Editing a nanobody against the thiamine biosynthesis protein ThiS

The target was ThiS from Pseudomonadota, a small sulfur carrier in thiamine biosynthesis. The modelled binding site spanned its early strands, the end of a helix and the loop that follows.

Target sequence: MITLTLNGEELQLEDNTNIVQLLQKLNLENKRLAVEINQQIVSRSDFNHHILQNQDKVEIVQAIGGGCNNQKY

Starting nanobody: QVKLEESGGGLVQAGRSLRLSCAASEHLSSLLVMGWFRQAPGKERESVAVISRIIGSISYADSVKGRFTISRDNAKKTLYLQMNSLKPEDTAVYYCAARPINLLSGTSWGQGTQVTVSS

All structures and binding effects described here were computed, and none was measured in a laboratory. Residues are numbered sequentially, without an antibody numbering scheme. The target offered hydrophobic Leu6, Leu11, Leu13, Leu26 and Leu28, bordered by acidic Glu9 and Glu14 and basic Lys25 and Lys31. Each trial edited the best nanobody so far, called the working design, and was compared with it.

The first trial put glycine in place of Ser52, which hydrogen-bonded from the binder's CDR2 loop to the backbone of target Leu26. Predicted binding was about the same, and serine stayed. The variant's pose was too uncertain to explain why.

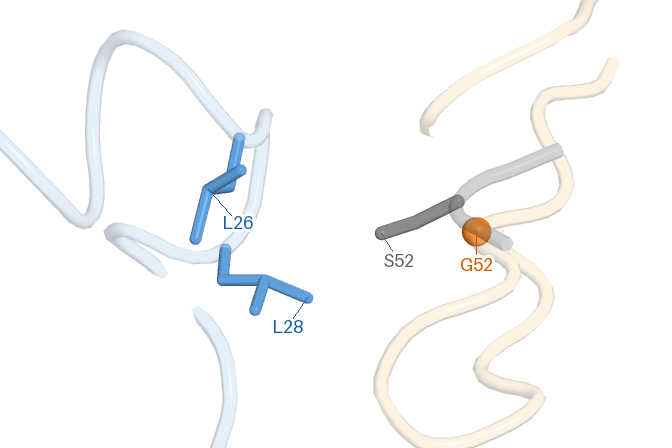
Glycine (new, orange) in place of Ser52 (old, gray), with target Leu26 and Leu28 in blue. Dashes in these pictures mark polar contacts in a single prediction; the text counts only contacts that most of the models share.

Next came glycine in place of Ile54 and tyrosine in place of Ser59. The isoleucine had touched target Leu6 and Asn7, and the serine had hydrogen-bonded to target Lys31. The calculation disfavored the pair, which was dropped. No reliable pose emerged, so lost packing, a looser loop and tyrosine's bulk all remained possible causes.

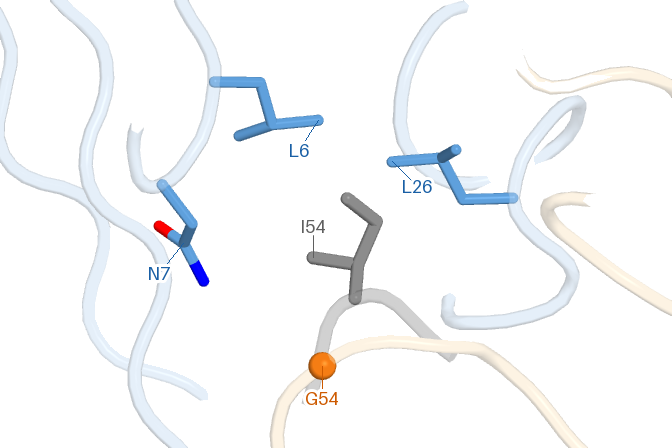
Glycine in place of Ile54, overlaid on the earlier pose, with target Leu6, Asn7 and Leu26.

Arginine in place of Ser59 changed only the partner of target Lys31. This variant was predicted to bind worse and was set aside. Its placement was uncertain, though a positive side chain beside lysine would plausibly be repelled.

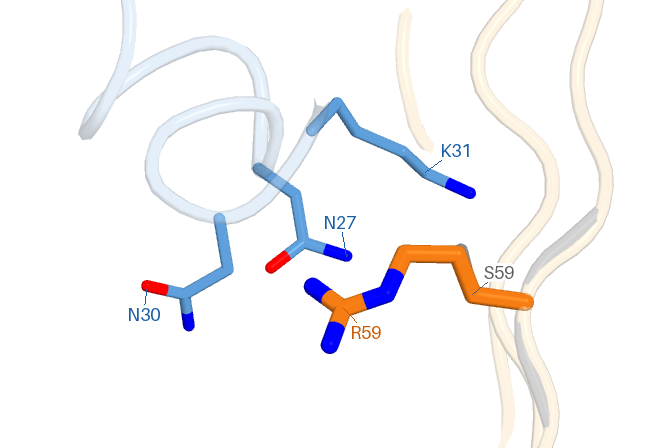
Arginine in place of Ser59, overlaid on the earlier pose, with target Asn27, Asn30 and Lys31.

Arginines then went in place of Leu32, which lay against target Leu11 and Leu26, and Ile54, beside target Leu6 and Asn7. Together they were predicted to diminish binding and were discarded. The contacts could not be modelled reliably, but burying charges among leucines was probably costly.

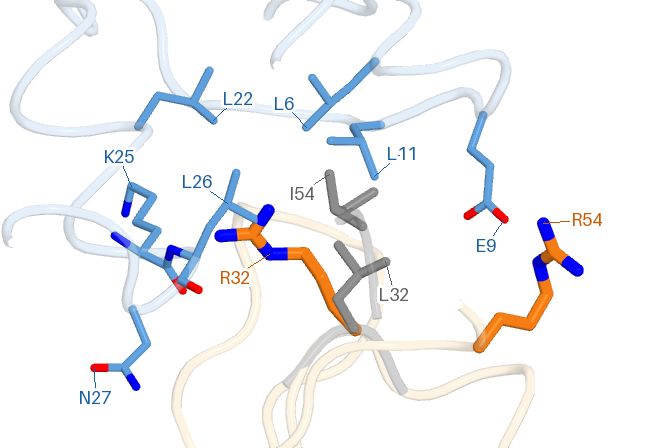
Arginines in place of Leu32 and Ile54, overlaid on the earlier pose, with target Leu6, Leu11 and Leu26.

Threonine in place of Ser52 revisited the hydrogen bond to the backbone of target Leu26. The calculation favored it, and it entered the working design. Threonine kept the bond and also packed against target Leu26 and Leu28, suggesting that its extra methyl group filled hydrophobic space. Nearby, the backbone of binder Ile58 gained a hydrogen bond to target Lys31.

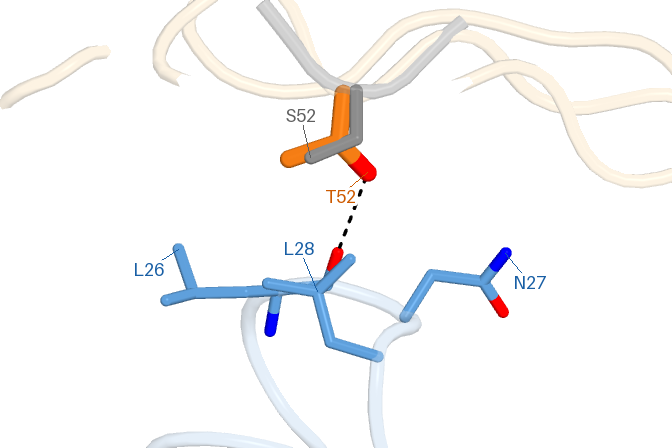
Threonine in place of Ser52, with target Leu26, Asn27 and Leu28.

The next trial combined leucine in place of Val50, which touched target Asn27, with tyrosine in place of Ser59, the partner of target Lys31. It was predicted to bind far worse and was dropped. Larger side chains may have crowded this target loop, but there was no dependable pose to check.

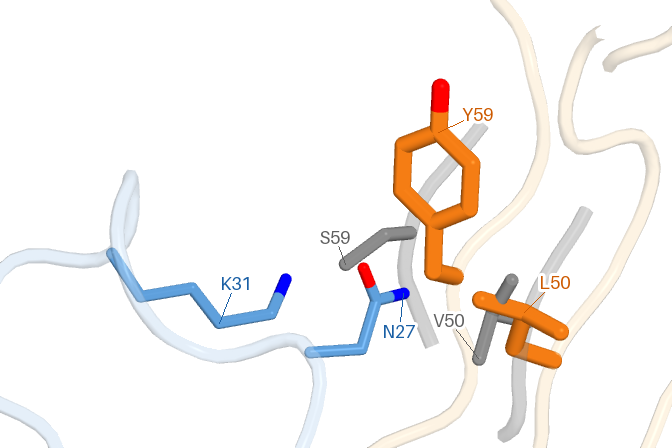
Leucine in place of Val50 and tyrosine in place of Ser59, with target Asn27 and Lys31.

Glutamine went in place of Ile58, whose backbone bonded to target Lys31. The edit was disfavored, so isoleucine stayed. The pose shifted, glutamine found no lasting partner, and some packing on target Glu9 and Leu13 disappeared. Isoleucine may have helped by shaping its own loop.

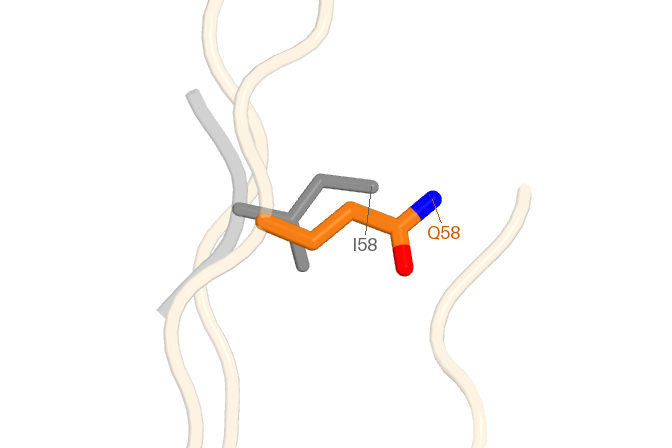
Glutamine in place of Ile58, with the old binder overlaid on the new pose.

In CDR3, asparagine went in place of Ile101, then resting against target Glu9. Predicted binding hardly changed, and the edit was left out. Asparagine only grazed the target strand from Glu9 to Gln12. Binder Asn102 gained a hydrogen bond to target Gln12 while binder Ile58 lost its bond, so gains and losses may have cancelled.

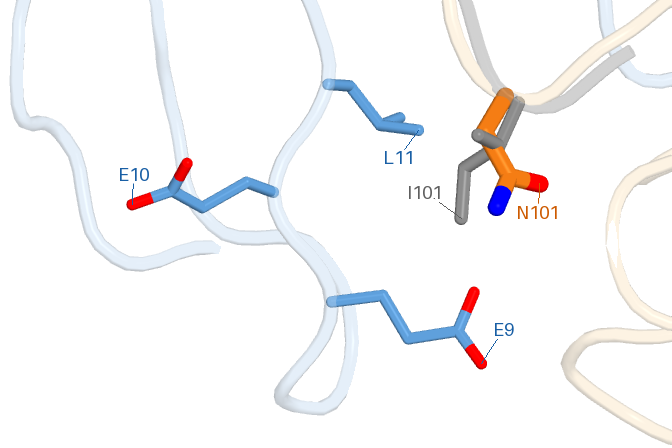
Asparagine in place of Ile101, with target Glu9, Glu10 and Leu11.

In CDR1, isoleucine went in place of Leu32, which packed against target Leu26. This was predicted to boost binding and was carried forward. Isoleucine touched the same residue, so the contacts did not explain the gain, although branching nearer the backbone might have improved the fit.

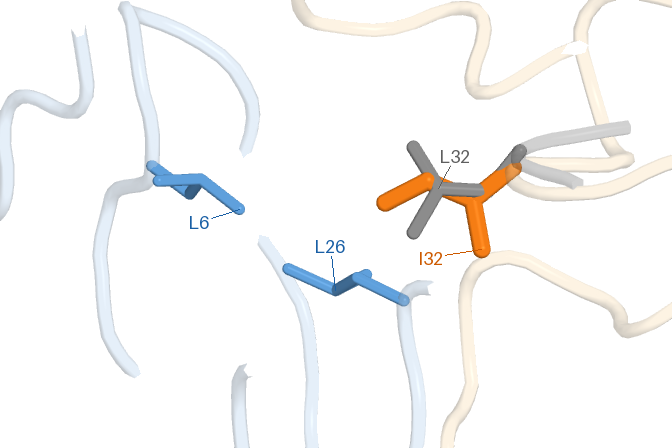
Isoleucine in place of Leu32, with target Leu6 and Leu26.

Glutamate in place of Gly56, which had no steady partner, came with lysine in place of Arg99, which lay against target Lys25 and bonded to its backbone. The calculation showed no clear preference, and neither edit was kept. Lysine preserved the bond without arginine's packing or its close approach to a like charge, perhaps an even trade. Glutamate made no lasting contact.

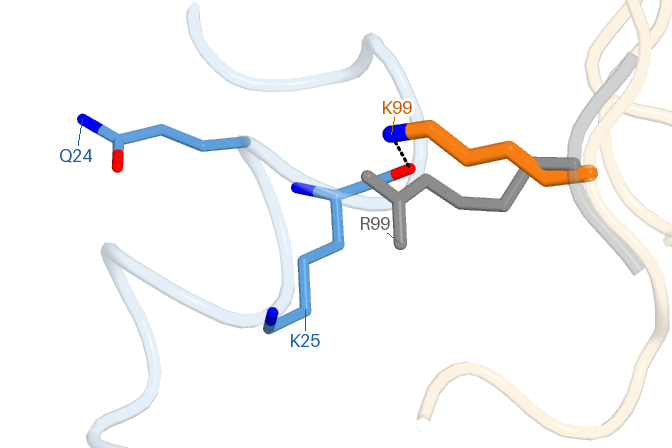
Lysine in place of Arg99, with target Gln24 and Lys25.

Threonine then went in place of Ile101, which touched target Glu9, Glu10 and Leu11, and phenylalanine in place of Asn102, which touched target Gln12. The variant was predicted to bind worse and was abandoned. Threonine reached only Leu11, while phenylalanine stayed against Gln12. Either thinner packing or the missing asparagine amide could have been responsible.

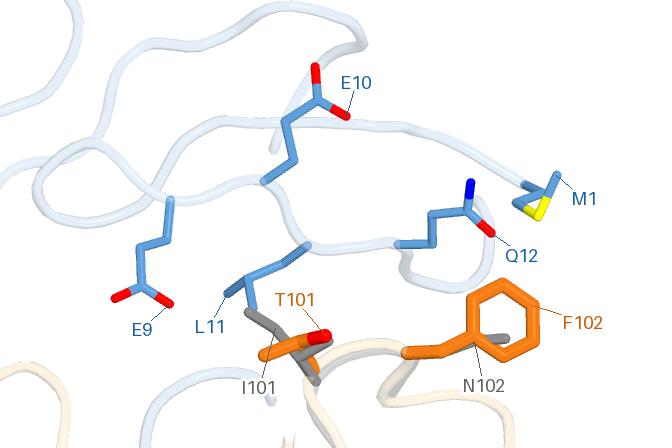
Threonine in place of Ile101 and phenylalanine in place of Asn102, with target Glu9 through Gln12.

Glutamate was tried in place of Leu104, which covered target Met1, Gln12, Leu13 and Glu14. The calculation strongly disfavored it, and leucine remained. Glutamate retained most of those contacts and even bonded to the backbone of Glu14, but it brought two negative charges together. Repulsion and the cost of shedding water probably outweighed the new bond.

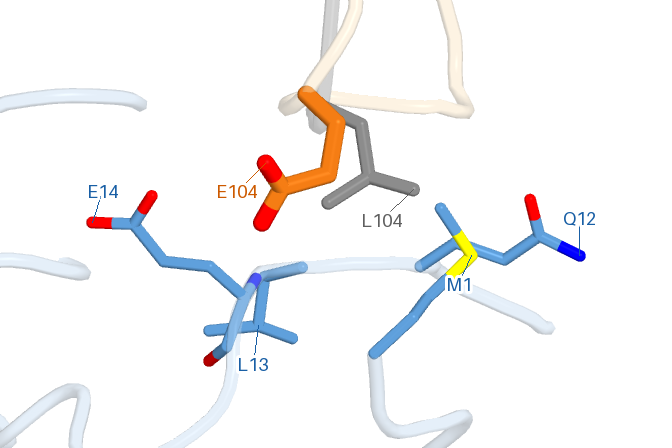
Glutamate in place of Leu104, with target Met1, Gln12, Leu13 and Glu14.

Valine in place of Ile55 shortened a side chain that touched target Leu28 and Ile60. Predicted binding stayed level, leaving the working design unchanged. Valine kept only the Ile60 contact, while the backbone of binder Ile54 gained a bond to target Asn7, possibly compensating.

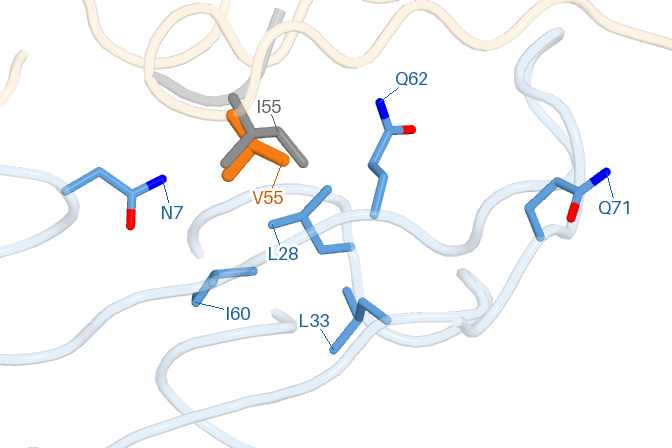
Valine in place of Ile55, with target Asn7, Leu28 and Ile60.

Leucines went in place of Arg99, the partner of target Lys25, and Ile101, which lay along target Glu9 through Leu11. The pair was predicted to bind better, and both were adopted. Leu99 packed against Lys25, giving up the hydrogen bond along with the like charge. Leu101 touched Leu11 and formed a backbone-to-backbone bond with target Gln12. Reduced repulsion or better strand pairing could have explained the gain.

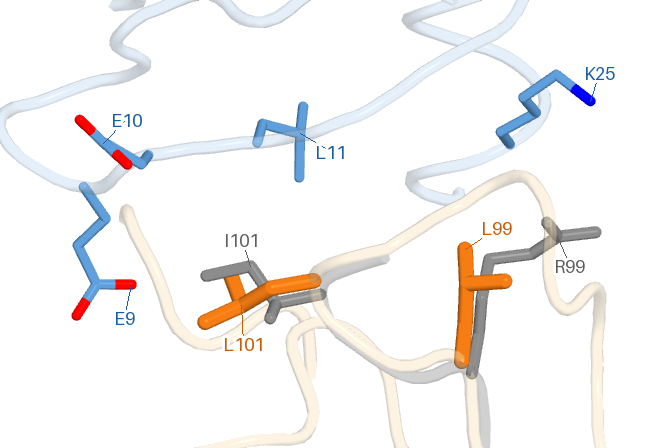
Leucines in place of Arg99 and Ile101, with target Glu9, Leu11 and Lys25.

Valine in place of Ile55, then touching target Leu28, Ile60 and Gln62, was paired with lysine in place of Leu99, which rested on target Lys25. The calculation favored the combination, and it became the working design. Valine held Leu28 and Ile60, lysine restored the bond to the Lys25 backbone, and binder Ser57 switched its hydrogen bond from target Lys31 to Gln62. Both new residues had appeared in neutral trials, so the benefit may have depended on their surroundings, and neither could be credited alone.

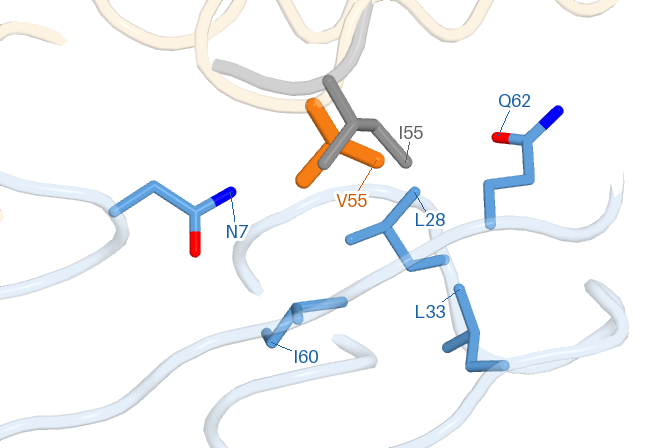
Valine in place of Ile55, with target Leu28, Ile60 and Gln62.

Threonine went in place of Asn102, which packed against and hydrogen-bonded to target Gln12. It was predicted to diminish binding greatly and was not kept. Threonine only brushed the target, and binder Leu101 lost its backbone bond to Gln12. Asparagine apparently supported its neighbor's pairing as well as making its own bond.

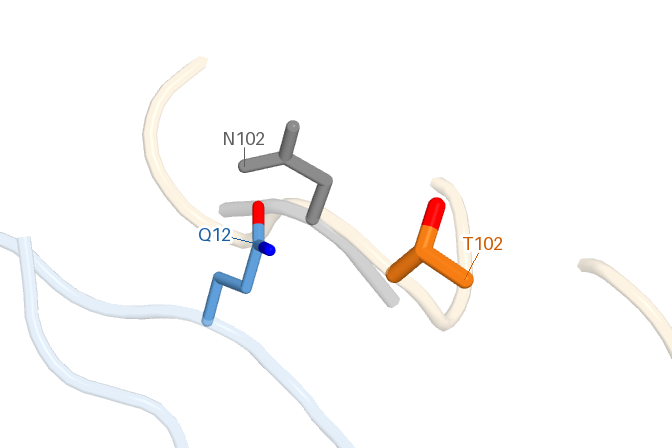
Threonine in place of Asn102, with target Gln12.

Aspartate in place of Ser29 accompanied asparagine in place of Arg53. The serine had skimmed target Glu9, and the arginine had formed a salt bridge with it. This variant was predicted to bind far worse and was discarded. Neither new residue held a steady contact. The lost salt bridge was a likely cause, although adding an acid near Glu9 may have contributed.

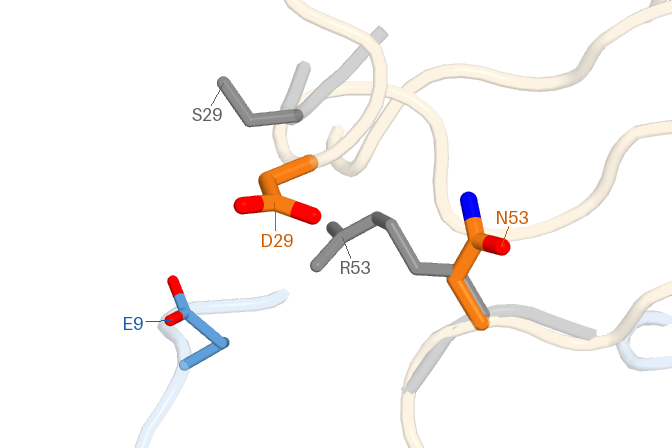
Aspartate in place of Ser29 and asparagine in place of Arg53, with target Glu9.

Serine went in place of Lys99, which bonded to the backbone of target Lys25, and alanine in place of Leu101, which engaged target Leu11 and Gln12. The pair was heavily disfavored and was dropped. Serine lost contact, while alanine kept the backbone bond to Gln12 but lost the packing on Leu11. The pose shifted and contacts fell away in all three binder loops, suggesting that the shorter side chains could not brace the interface.

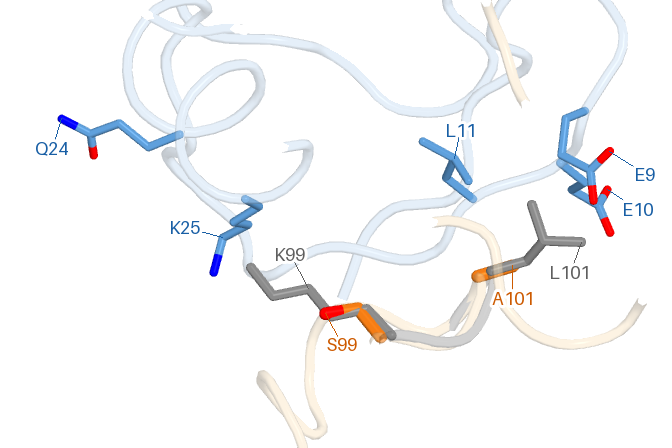
Serine in place of Lys99 and alanine in place of Leu101, with target Leu11 and Lys25.

The best design overall carried Ile32, Thr52, Val55, Lys99 and Leu101. It was predicted to bind far better than the starting nanobody, and its interface was modelled with confidence.

Final nanobody: QVKLEESGGGLVQAGRSLRLSCAASEHLSSLIVMGWFRQAPGKERESVAVITRIVGSISYADSVKGRFTISRDNAKKTLYLQMNSLKPEDTAVYYCAAKPLNLLSGTSWGQGTQVTVSS

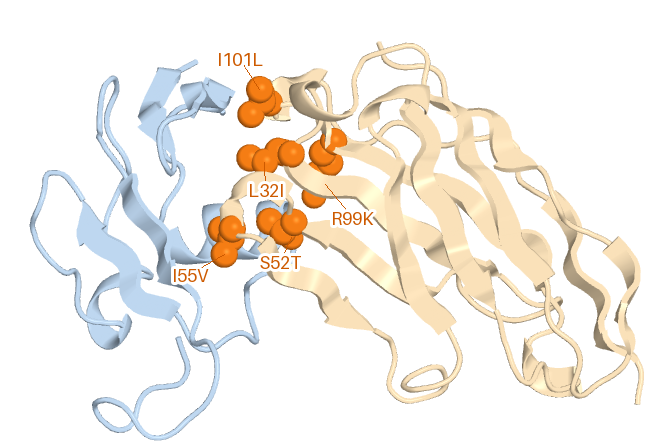
The final complex, with the target pale blue, the binder pale orange and the changed side chains as orange spheres.

Against this target, the predictions favored aliphatic side chains over the leucine patch, supplied by binder Ile32, Val33, Ile54, Val55, Leu101, Leu103 and Leu104, with Thr52 adding both packing and a hydrogen bond. Around that core they favored precise polar partners: binder Arg53 for target Glu9, binder Lys99 for the backbone of target Lys25, and binder Asn102 with its neighbors' backbones for target Gln12.

The calculation disfavored an acid at binder position 104, a large residue in place of Ser59, glutamine at 58 and threonine at 102. From paired edits, where the cause was less certain, it also argued against charging binder positions 32 and 54, enlarging 50, giving up the salt bridge at 53, and shrinking 99 and 101 together.